# Mutating a nanobody against a fungal cupin protein

The target is a cupin type-1 domain-containing protein from Dikarya: MSPKTALTPLSSLRVSKHFIPAHGLLPNTSIQNKPLFIYHSAFPSASASAIESHLSSVGVVEPRWRYTMYSTSHFHSTTHELLCISNGRARLCFGGEENKGRVEPVVEKGDVVVVPAGVAHRLLEDLGGGFEMVGSYPKGRQWDMCYGKKGEEAKVEGIGELGWFAKDPVYGDDGPLLHV

The starting binder is a nanobody (VHH): QVQLQESGGGLVQAGGSLRLSCTTSGFDISDSPLSWFRQAPGEEREFVGAIRGGGDIADYADSVEGRFTISRDNAKNTFYLQMNSLKTEDTAVYYCARSRNRRIIFIRDEDYDVWGQGTQVTVSS

A model of the two together, with the target as the first chain:
Amino acid sequence: MSPKTALTPLSSLRVSKHFIPAHGLLPNTSIQNKPLFIYHSAFPSASASAIESHLSSVGVVEPRWRYTMYSTSHFHSTTHELLCISNGRARLCFGGEENKGRVEPVVEKGDVVVVPAGVAHRLLEDLGGGFEMVGSYPKGRQWDMCYGKKGEEAKVEGIGELGWFAKDPVYGDDGPLLHV
Amino acid sequence: QVQLQESGGGLVQAGGSLRLSCTTSGFDISDSPLSWFRQAPGEEREFVGAIRGGGDIADYADSVEGRFTISRDNAKNTFYLQMNSLKTEDTAVYYCARSRNRRIIFIRDEDYDVWGQGTQVTVSS
Repeated sequence: MSPKTALTPLSSLRVSKHFIPAHGLLPNTSIQNKPLFIYHSAFPSASASAIESHLSSVGVVEPRWRYTMYSTSHFHSTTHELLCISNGRARLCFGGEENKGRVEPVVEKGDVVVVPAGVAHRLLEDLGGGFEMVGSYPKGRQWDMCYGKKGEEAKVEGIGELGWFAKDPVYGDDGPLLHV
Repeated sequence: QVQLQESGGGLVQAGGSLRLSCTTSGFDISDSPLSWFRQAPGEEREFVGAIRGGGDIADYADSVEGRFTISRDNAKNTFYLQMNSLKTEDTAVYYCARSRNRRIIFIRDEDYDVWGQGTQVTVSS
């Protein structure tokens, strides 16, 4: 039996929210008006396996992969995404690198990023080497790859039909992304 | 045509060790990740661990961390799973599988496209 990981209590959790405007053919948060969330140090001492076990036990998202982030801006039109930083530190870009409204946070092991469908994201810099995330999606969802190019318009329109989270994928019945 | 074949399974007493092999054909293993899964009777197939492409870095499930080691021998086109300090809970059919993406370690079996036939490991008390 794998040990359960400790979460930062909700009363202590620092949360960032970012609404990111559309830019060119990148919709970002403009379709559903749900923000990008960063839960800072939600998993203060968890391994990738501990993160995966915790997310599976909550049952809102399914962990699917361990990887860094691609250095080409992309978004998913078919699903929201949960990224849990399992190792290292990196500067990321959300919203497209030409977008004045973009967000370029530094994230590190223990952080959680909730990426709404449509939000472009890419790696800018692996600050210490070995940056890694556990990637997860709501149960039953499969991601696609969109790049903000002509031909993607029907996929982007489909973002408006996605449901939002009914339960927080990390905290369950009450968590920050439920207060939007 | 890509093929994977596991071997080296058998009966072993708790506390013992066993090394499984995954012999490959049809691709260059030096750049390819490979994952090991296992399936106990009446259970779903579960991730055991994976070795990344281009080296010896591997990732493991918590239940086997520190006891199991994945390696590769490029000259023999073979991956290995070294299992130490075996427990009765390790009893399962063990499978090797090739990742769809040569850089990403997938933890769900539905994301793998080539599988071996499996080899039985039985750990007795």

The site centers on the target's strand from Glu62 to Tyr67, which mixes charged and aromatic side chains, with Glu52, Tyr70, Glu132 and Trp143 nearby. Numbering runs sequentially along each chain and follows no antibody scheme. All structures and binding outcomes here are computed, not measured. Each variant is made from and compared with the current lead, initially the starting nanobody.

1. What do Asn101Phe and Arg108Ile do in the binder's CDR3 loop? The starting design has no reliable pose, so neither original residue has assignable contacts. Result: The variant underperforms the start in silico and is dropped. Its placement is also uncertain, leaving no contacts to explain why.

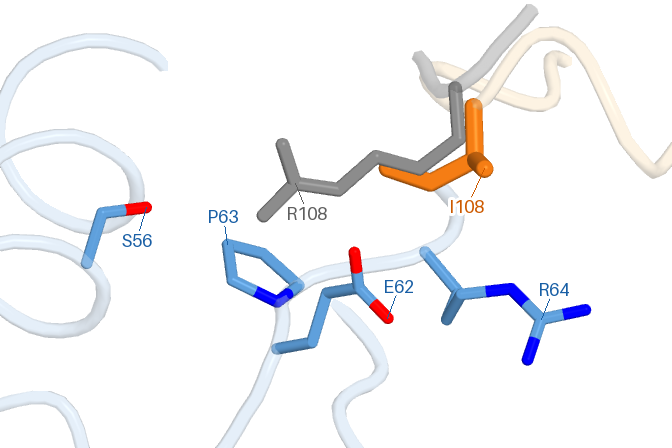
Arg108Ile near target Glu62, Pro63 and Arg64, with the old side chain gray, the new one orange and target residues blue. Here and below, any dashes link polar atoms that lie close in one sampled model; a bond that most other predictions lack is treated as absent in the text.

2. How about Ile105Leu and Phe106Ser, also in CDR3? Again, the old residues have no known partners. Result: This pair, too, underperforms in silico, and the start remains the lead. With neither design docked convincingly, the cause is unclear.

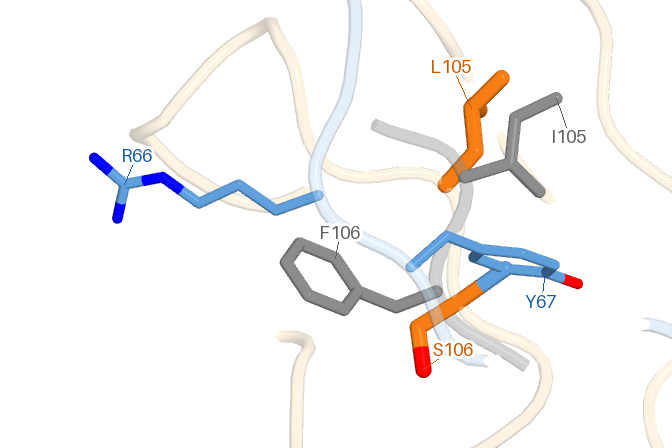
Ile105Leu and Phe106Ser near target Arg66 and Tyr67, with the old binder laid onto the new pose.

3. What happens with Ile104Met and Glu110Lys? Both are CDR3 positions whose starting contacts are unknown. Result: The variant far outperforms the start in silico and becomes the current lead. A well-defined pose appears, with binder Met104 resting on target Trp65 and Tyr67, while binder Lys110 makes no lasting contact. A flexible hydrophobic side chain plausibly suits those rings, but the simultaneous charge reversal may also contribute.

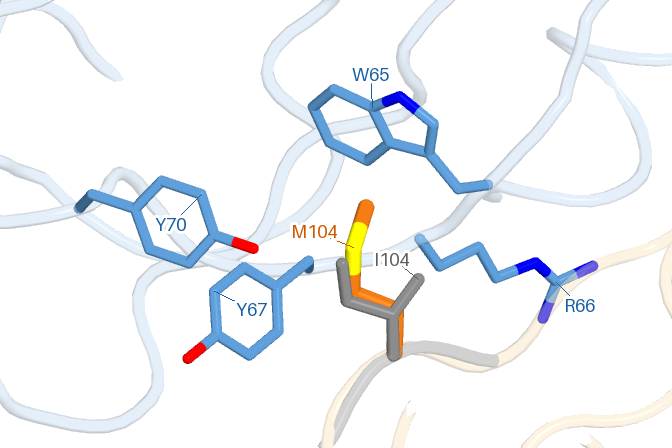
Ile104Met beside target Trp65, Arg66, Tyr67 and Tyr70.

4. How does the binder respond to Phe106Trp and Ile107Thr? Its Phe106 lies against target Trp65 and Trp143. Its Ile107 contacts target Glu52, Pro63 and Arg64, and shares a backbone hydrogen bond with that arginine. Result: It underperforms the current lead in silico by a wide margin. The pose becomes unreliable, perhaps because the larger ring crowds the interface or because threonine offers less hydrophobic surface.

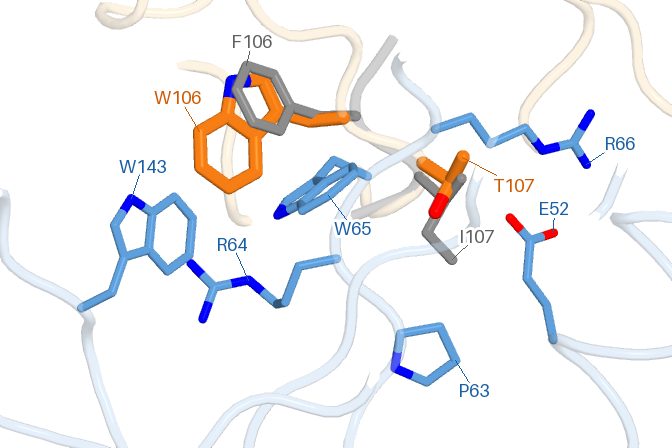
Phe106Trp and Ile107Thr among target Glu52, Pro63, Arg64, Trp65 and Trp143.

5. What if Arg52Ser and Ile57Arg relocate a positive charge within CDR2? Binder Arg52 forms a salt bridge with target Glu132, whereas binder Ile57 has no consistent partner. Result: The variant outperforms the current lead in silico, and both mutations carry forward. On the binder, Arg57 takes over the bridge, Ser52 makes no stable contact, and framework Tyr60 gains a hydrogen bond from its backbone to target Arg66. Reaching the glutamate from the new position may let the nanobody sit better, though neither mutation is tested alone.

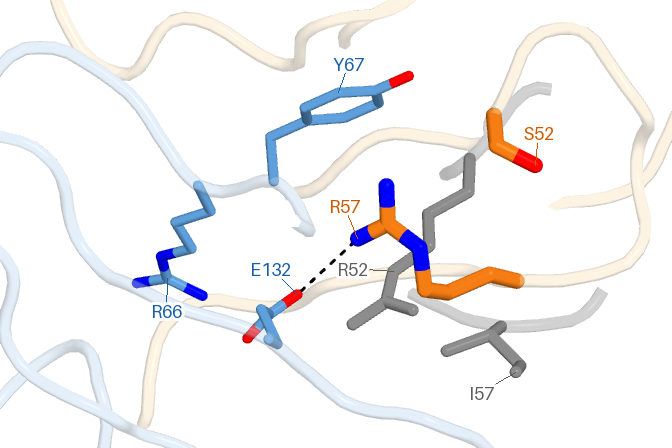
Arg52Ser and Ile57Arg near target Arg66, Tyr67 and Glu132.

6. What does Arg108Thr change? Binder Arg108 lies against target Glu62 and Arg64, forming a salt bridge with the first while close to the positive charge of the second. Result: Threonine underperforms in silico. It only grazes target Glu62, Pro63 and Arg64, and binder Lys110 picks up both the bridge and the like-charge encounter. That replacement apparently fails to make up for the arginine's reach and packing.

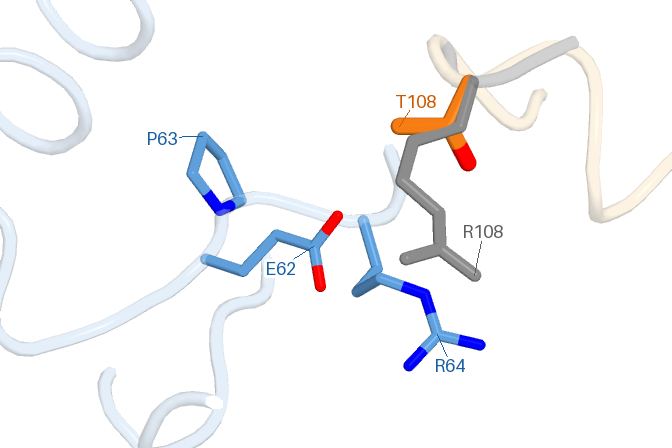
Arg108Thr beside target Glu62, Pro63 and Arg64.

7. How do Phe106Tyr and Ile107His fare? Binder Phe106 touches target Trp65 and Trp143, while binder Ile107 now contacts target Arg66 as well as Glu52, Pro63 and Arg64. Result: In silico, the variant greatly underperforms the current lead and loses its defined pose. Both mutations put polar groups where nonpolar ones were packed, so either could be responsible.

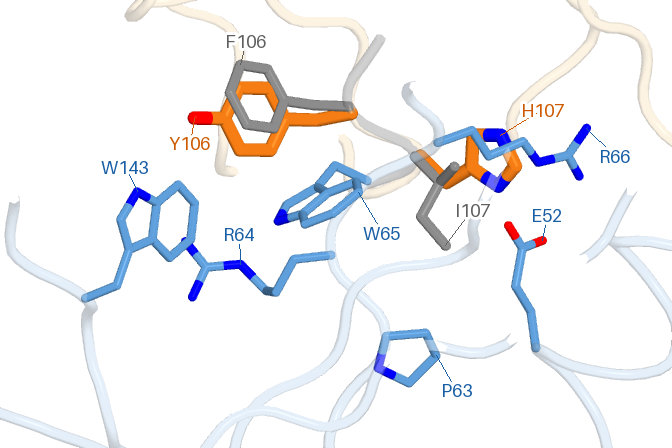
Phe106Tyr and Ile107His, laid onto the earlier design's pose, near target Glu52, Arg64, Trp65 and Trp143.

8. What follows from Ile105Met and Arg108Asn? Binder Ile105 pairs backbone to backbone with target Arg66, and binder Arg108 bridges to target Glu62. Result: The pair underperforms heavily in silico, with no dependable placement. Asparagine cannot form the salt bridge, and losing the beta-branched isoleucine may weaken the extended shape needed for backbone pairing.

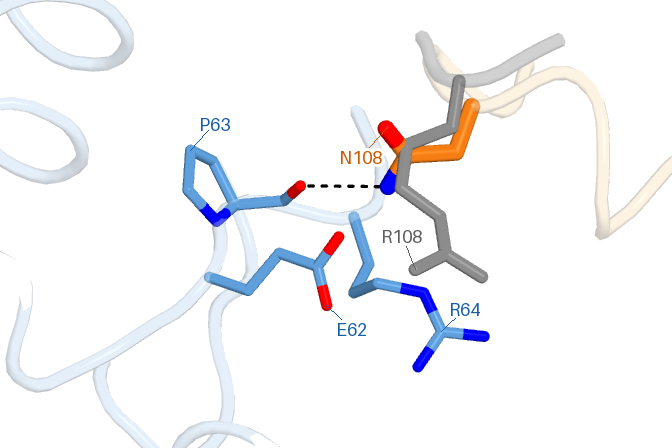
Arg108Asn near target Glu62, Pro63 and Arg64.

9. What about Ile105Arg with Phe106Tyr? The old binder residues supply the backbone bond to target Arg66 and the contact with target Trp65 and Trp143, respectively. Result: This variant underperforms by a large margin in silico, and its pose is uncertain. Both variants with Tyr106 do poorly, but each has a second mutation, so tyrosine cannot be singled out.

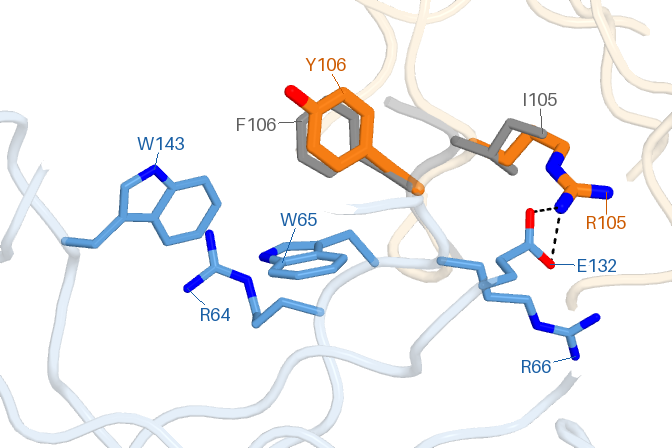
Ile105Arg and Phe106Tyr among target Trp65, Arg66, Glu132 and Trp143.

10. What is the effect of Arg57Tyr alone? Binder Arg57 holds the salt bridge to target Glu132. Result: Tyrosine underperforms arginine in silico. The ring merely brushes target Tyr67 and Glu132, which probably does not repay the lost charge pair.

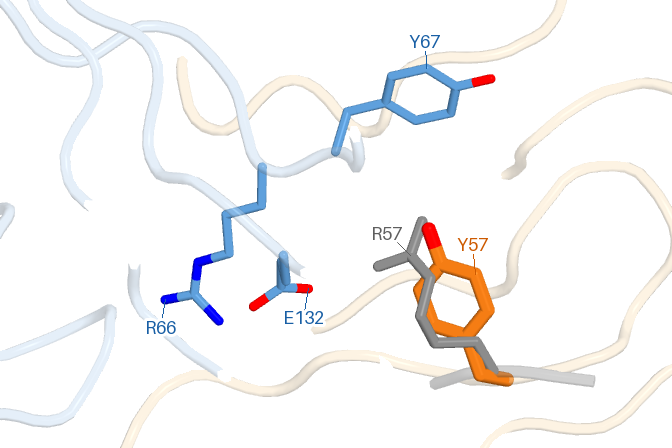
Arg57Tyr beside target Arg66, Tyr67 and Glu132.

11. How do Arg103Gly and Arg108Thr behave together? Binder Arg103 leans on target Tyr67, and binder Arg108 on target Glu62 and Arg64. Result: The combination sharply underperforms the current lead in silico and cannot be placed reliably. Arg108Thr alone keeps a pose, so the glycine likely adds harm, perhaps by removing the tyrosine contact or loosening the loop.

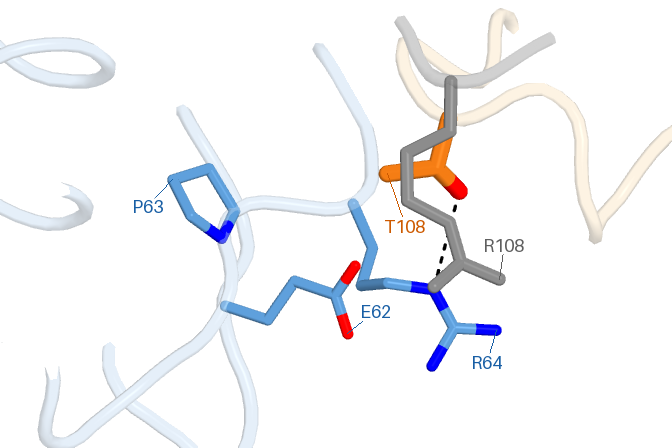
Arg108Thr with target Glu62, Pro63 and Arg64.

12. What do Phe106Glu and Arg108Lys bring? They replace the binder's ring against target Trp65 and Trp143 and its arginine bridging to target Glu62. Result: The variant underperforms in silico. Binder Glu106 only skims target Arg64 and the tryptophans. Binder Lys108 touches target Glu62, but the bridge passes to binder Lys110, near the like charge of target Arg64. An acid beside aromatic rings may be costly, and lysine may imitate arginine imperfectly.

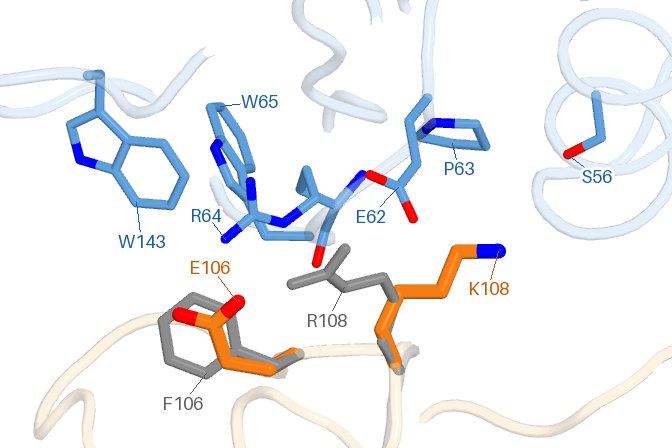
Phe106Glu and Arg108Lys near target Glu62, Arg64, Trp65 and Trp143.

13. What happens when Arg108Asp reverses the charge? The binder's arginine contacts target Arg64 and pairs with target Glu62. Result: Aspartate underperforms severely in silico, leaving no trustworthy pose. It does worse than neutral threonine, which suggests repulsion from target Glu62 on top of the lost bridge.

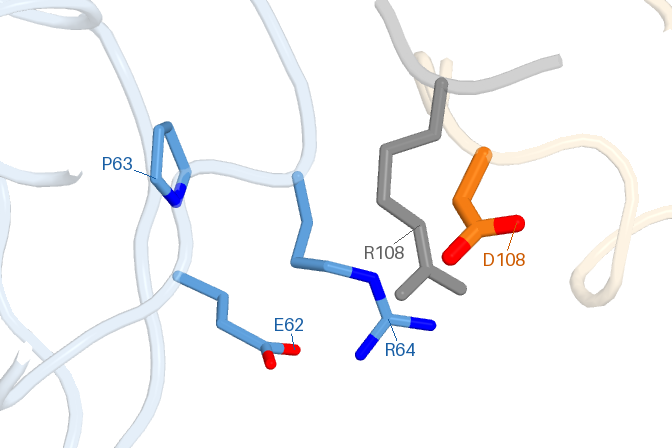
Arg108Asp beside target Glu62, Pro63 and Arg64.

14. How does Arg57Thr compare? It swaps the binder's partner for target Glu132 for a small neutral residue. Result: It underperforms in silico, so variant 5 is still the current lead. Binder Thr57 makes no sustained contact. Together with the tyrosine result, this points to a need for a long, positive side chain.

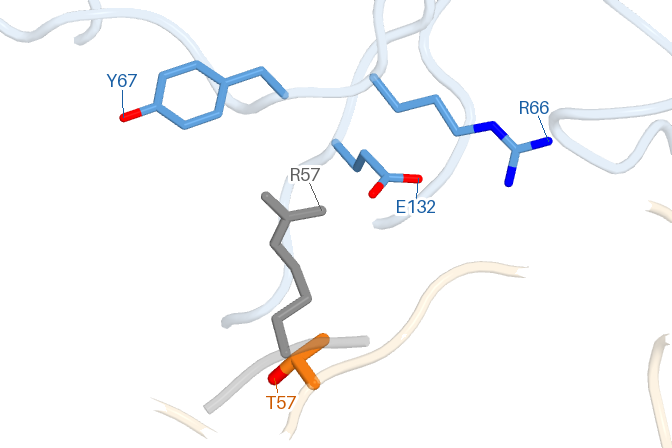
Arg57Thr near target Arg66, Tyr67 and Glu132.

15. What does Phe106Pro do? The binder's phenylalanine rests on target Trp65 and Trp143. Result: The variant outperforms the current lead in silico and replaces it. Binder Pro106 touches target Arg64 and Trp65 only lightly, but binder Met104 now reaches target Trp143, and binder Ile107 gains target Trp65. Proline may hold the loop in a shape that helps its neighbors pack, a restraint that the other residues tried here lack.

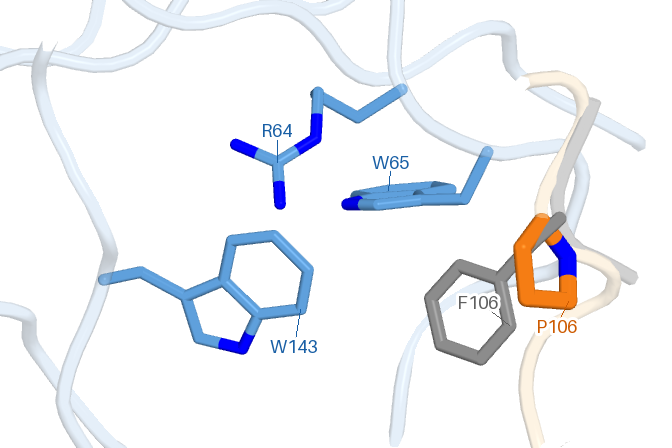
Phe106Pro beside target Arg64, Trp65 and Trp143.

16. What comes of Met104Val? Binder Met104 contacts target Trp65, Tyr67, Tyr70 and Trp143. Result: Valine outperforms methionine in silico and is kept. It retains only target Trp65 and Tyr67, so contacts do not explain the gain. A compact, less flexible side chain may suit the extended loop. The original isoleucine is also beta-branched, but is never compared in this background.

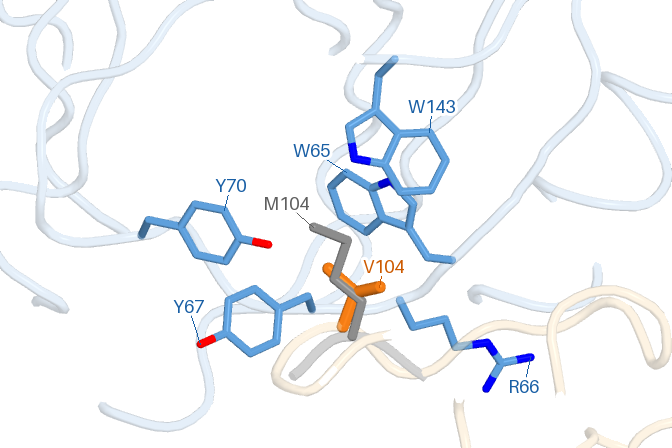
Met104Val among target Trp65, Tyr67, Tyr70 and Trp143.

The best design overall is variant 16, which far outperforms the start in silico and has a confidently predicted interface. It carries Arg52Ser, Ile57Arg, Ile104Val (by way of methionine), Phe106Pro and Glu110Lys.

Its sequence is: QVQLQESGGGLVQAGGSLRLSCTTSGFDISDSPLSWFRQAPGEEREFVGAISGGGDRADYADSVEGRFTISRDNAKNTFYLQMNSLKTEDTAVYYCARSRNRRVIPIRDKDYDVWGQGTQVTVSS

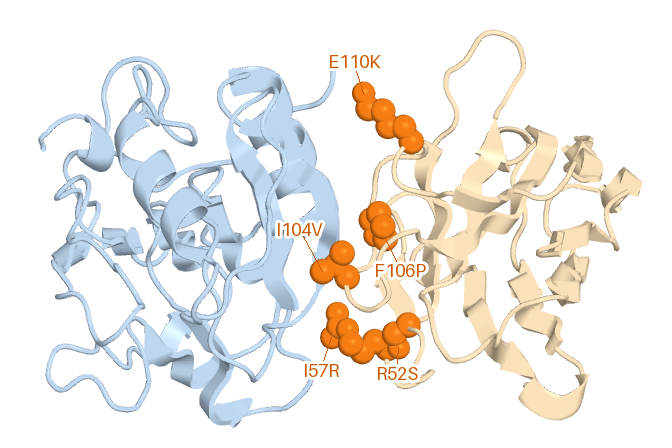
The final complex, with the target pale blue, the binder pale orange and side chains that differ from the start as orange spheres.

For this target, the predictions favor a CDR3 that runs along the central strand, with binder Ile105 and Ile107 bonding backbone to backbone with target Arg66 and Arg64. Nonpolar side chains suit this stretch of the binder: compact Val104 against target Trp65 and Tyr67, rigid Pro106, and Ile107 across target Glu52 and Pro63 to Arg66. Binder Arg103 adds packing against target Tyr67 and Tyr70.

Around that core, the predictions favor complementary charges, especially binder Arg57 for target Glu132 and binder Arg108 for target Glu62. In the model, binder Asp59 and Asp111 also bridge to target Arg66 and Arg64, while binder Tyr60 hydrogen bonds to target Arg66 and binder Asp62 to target Ser47 and Ser49. No mutation tests those supporting residues.

The clearest things to avoid, by prediction, are neutral replacements at binder position 57 and short or acidic ones at 108. Glycine at 103, replacements for Ile105, larger or polar residues at 106 and polar residues at 107 also look unfavorable, although that evidence comes only from paired mutations.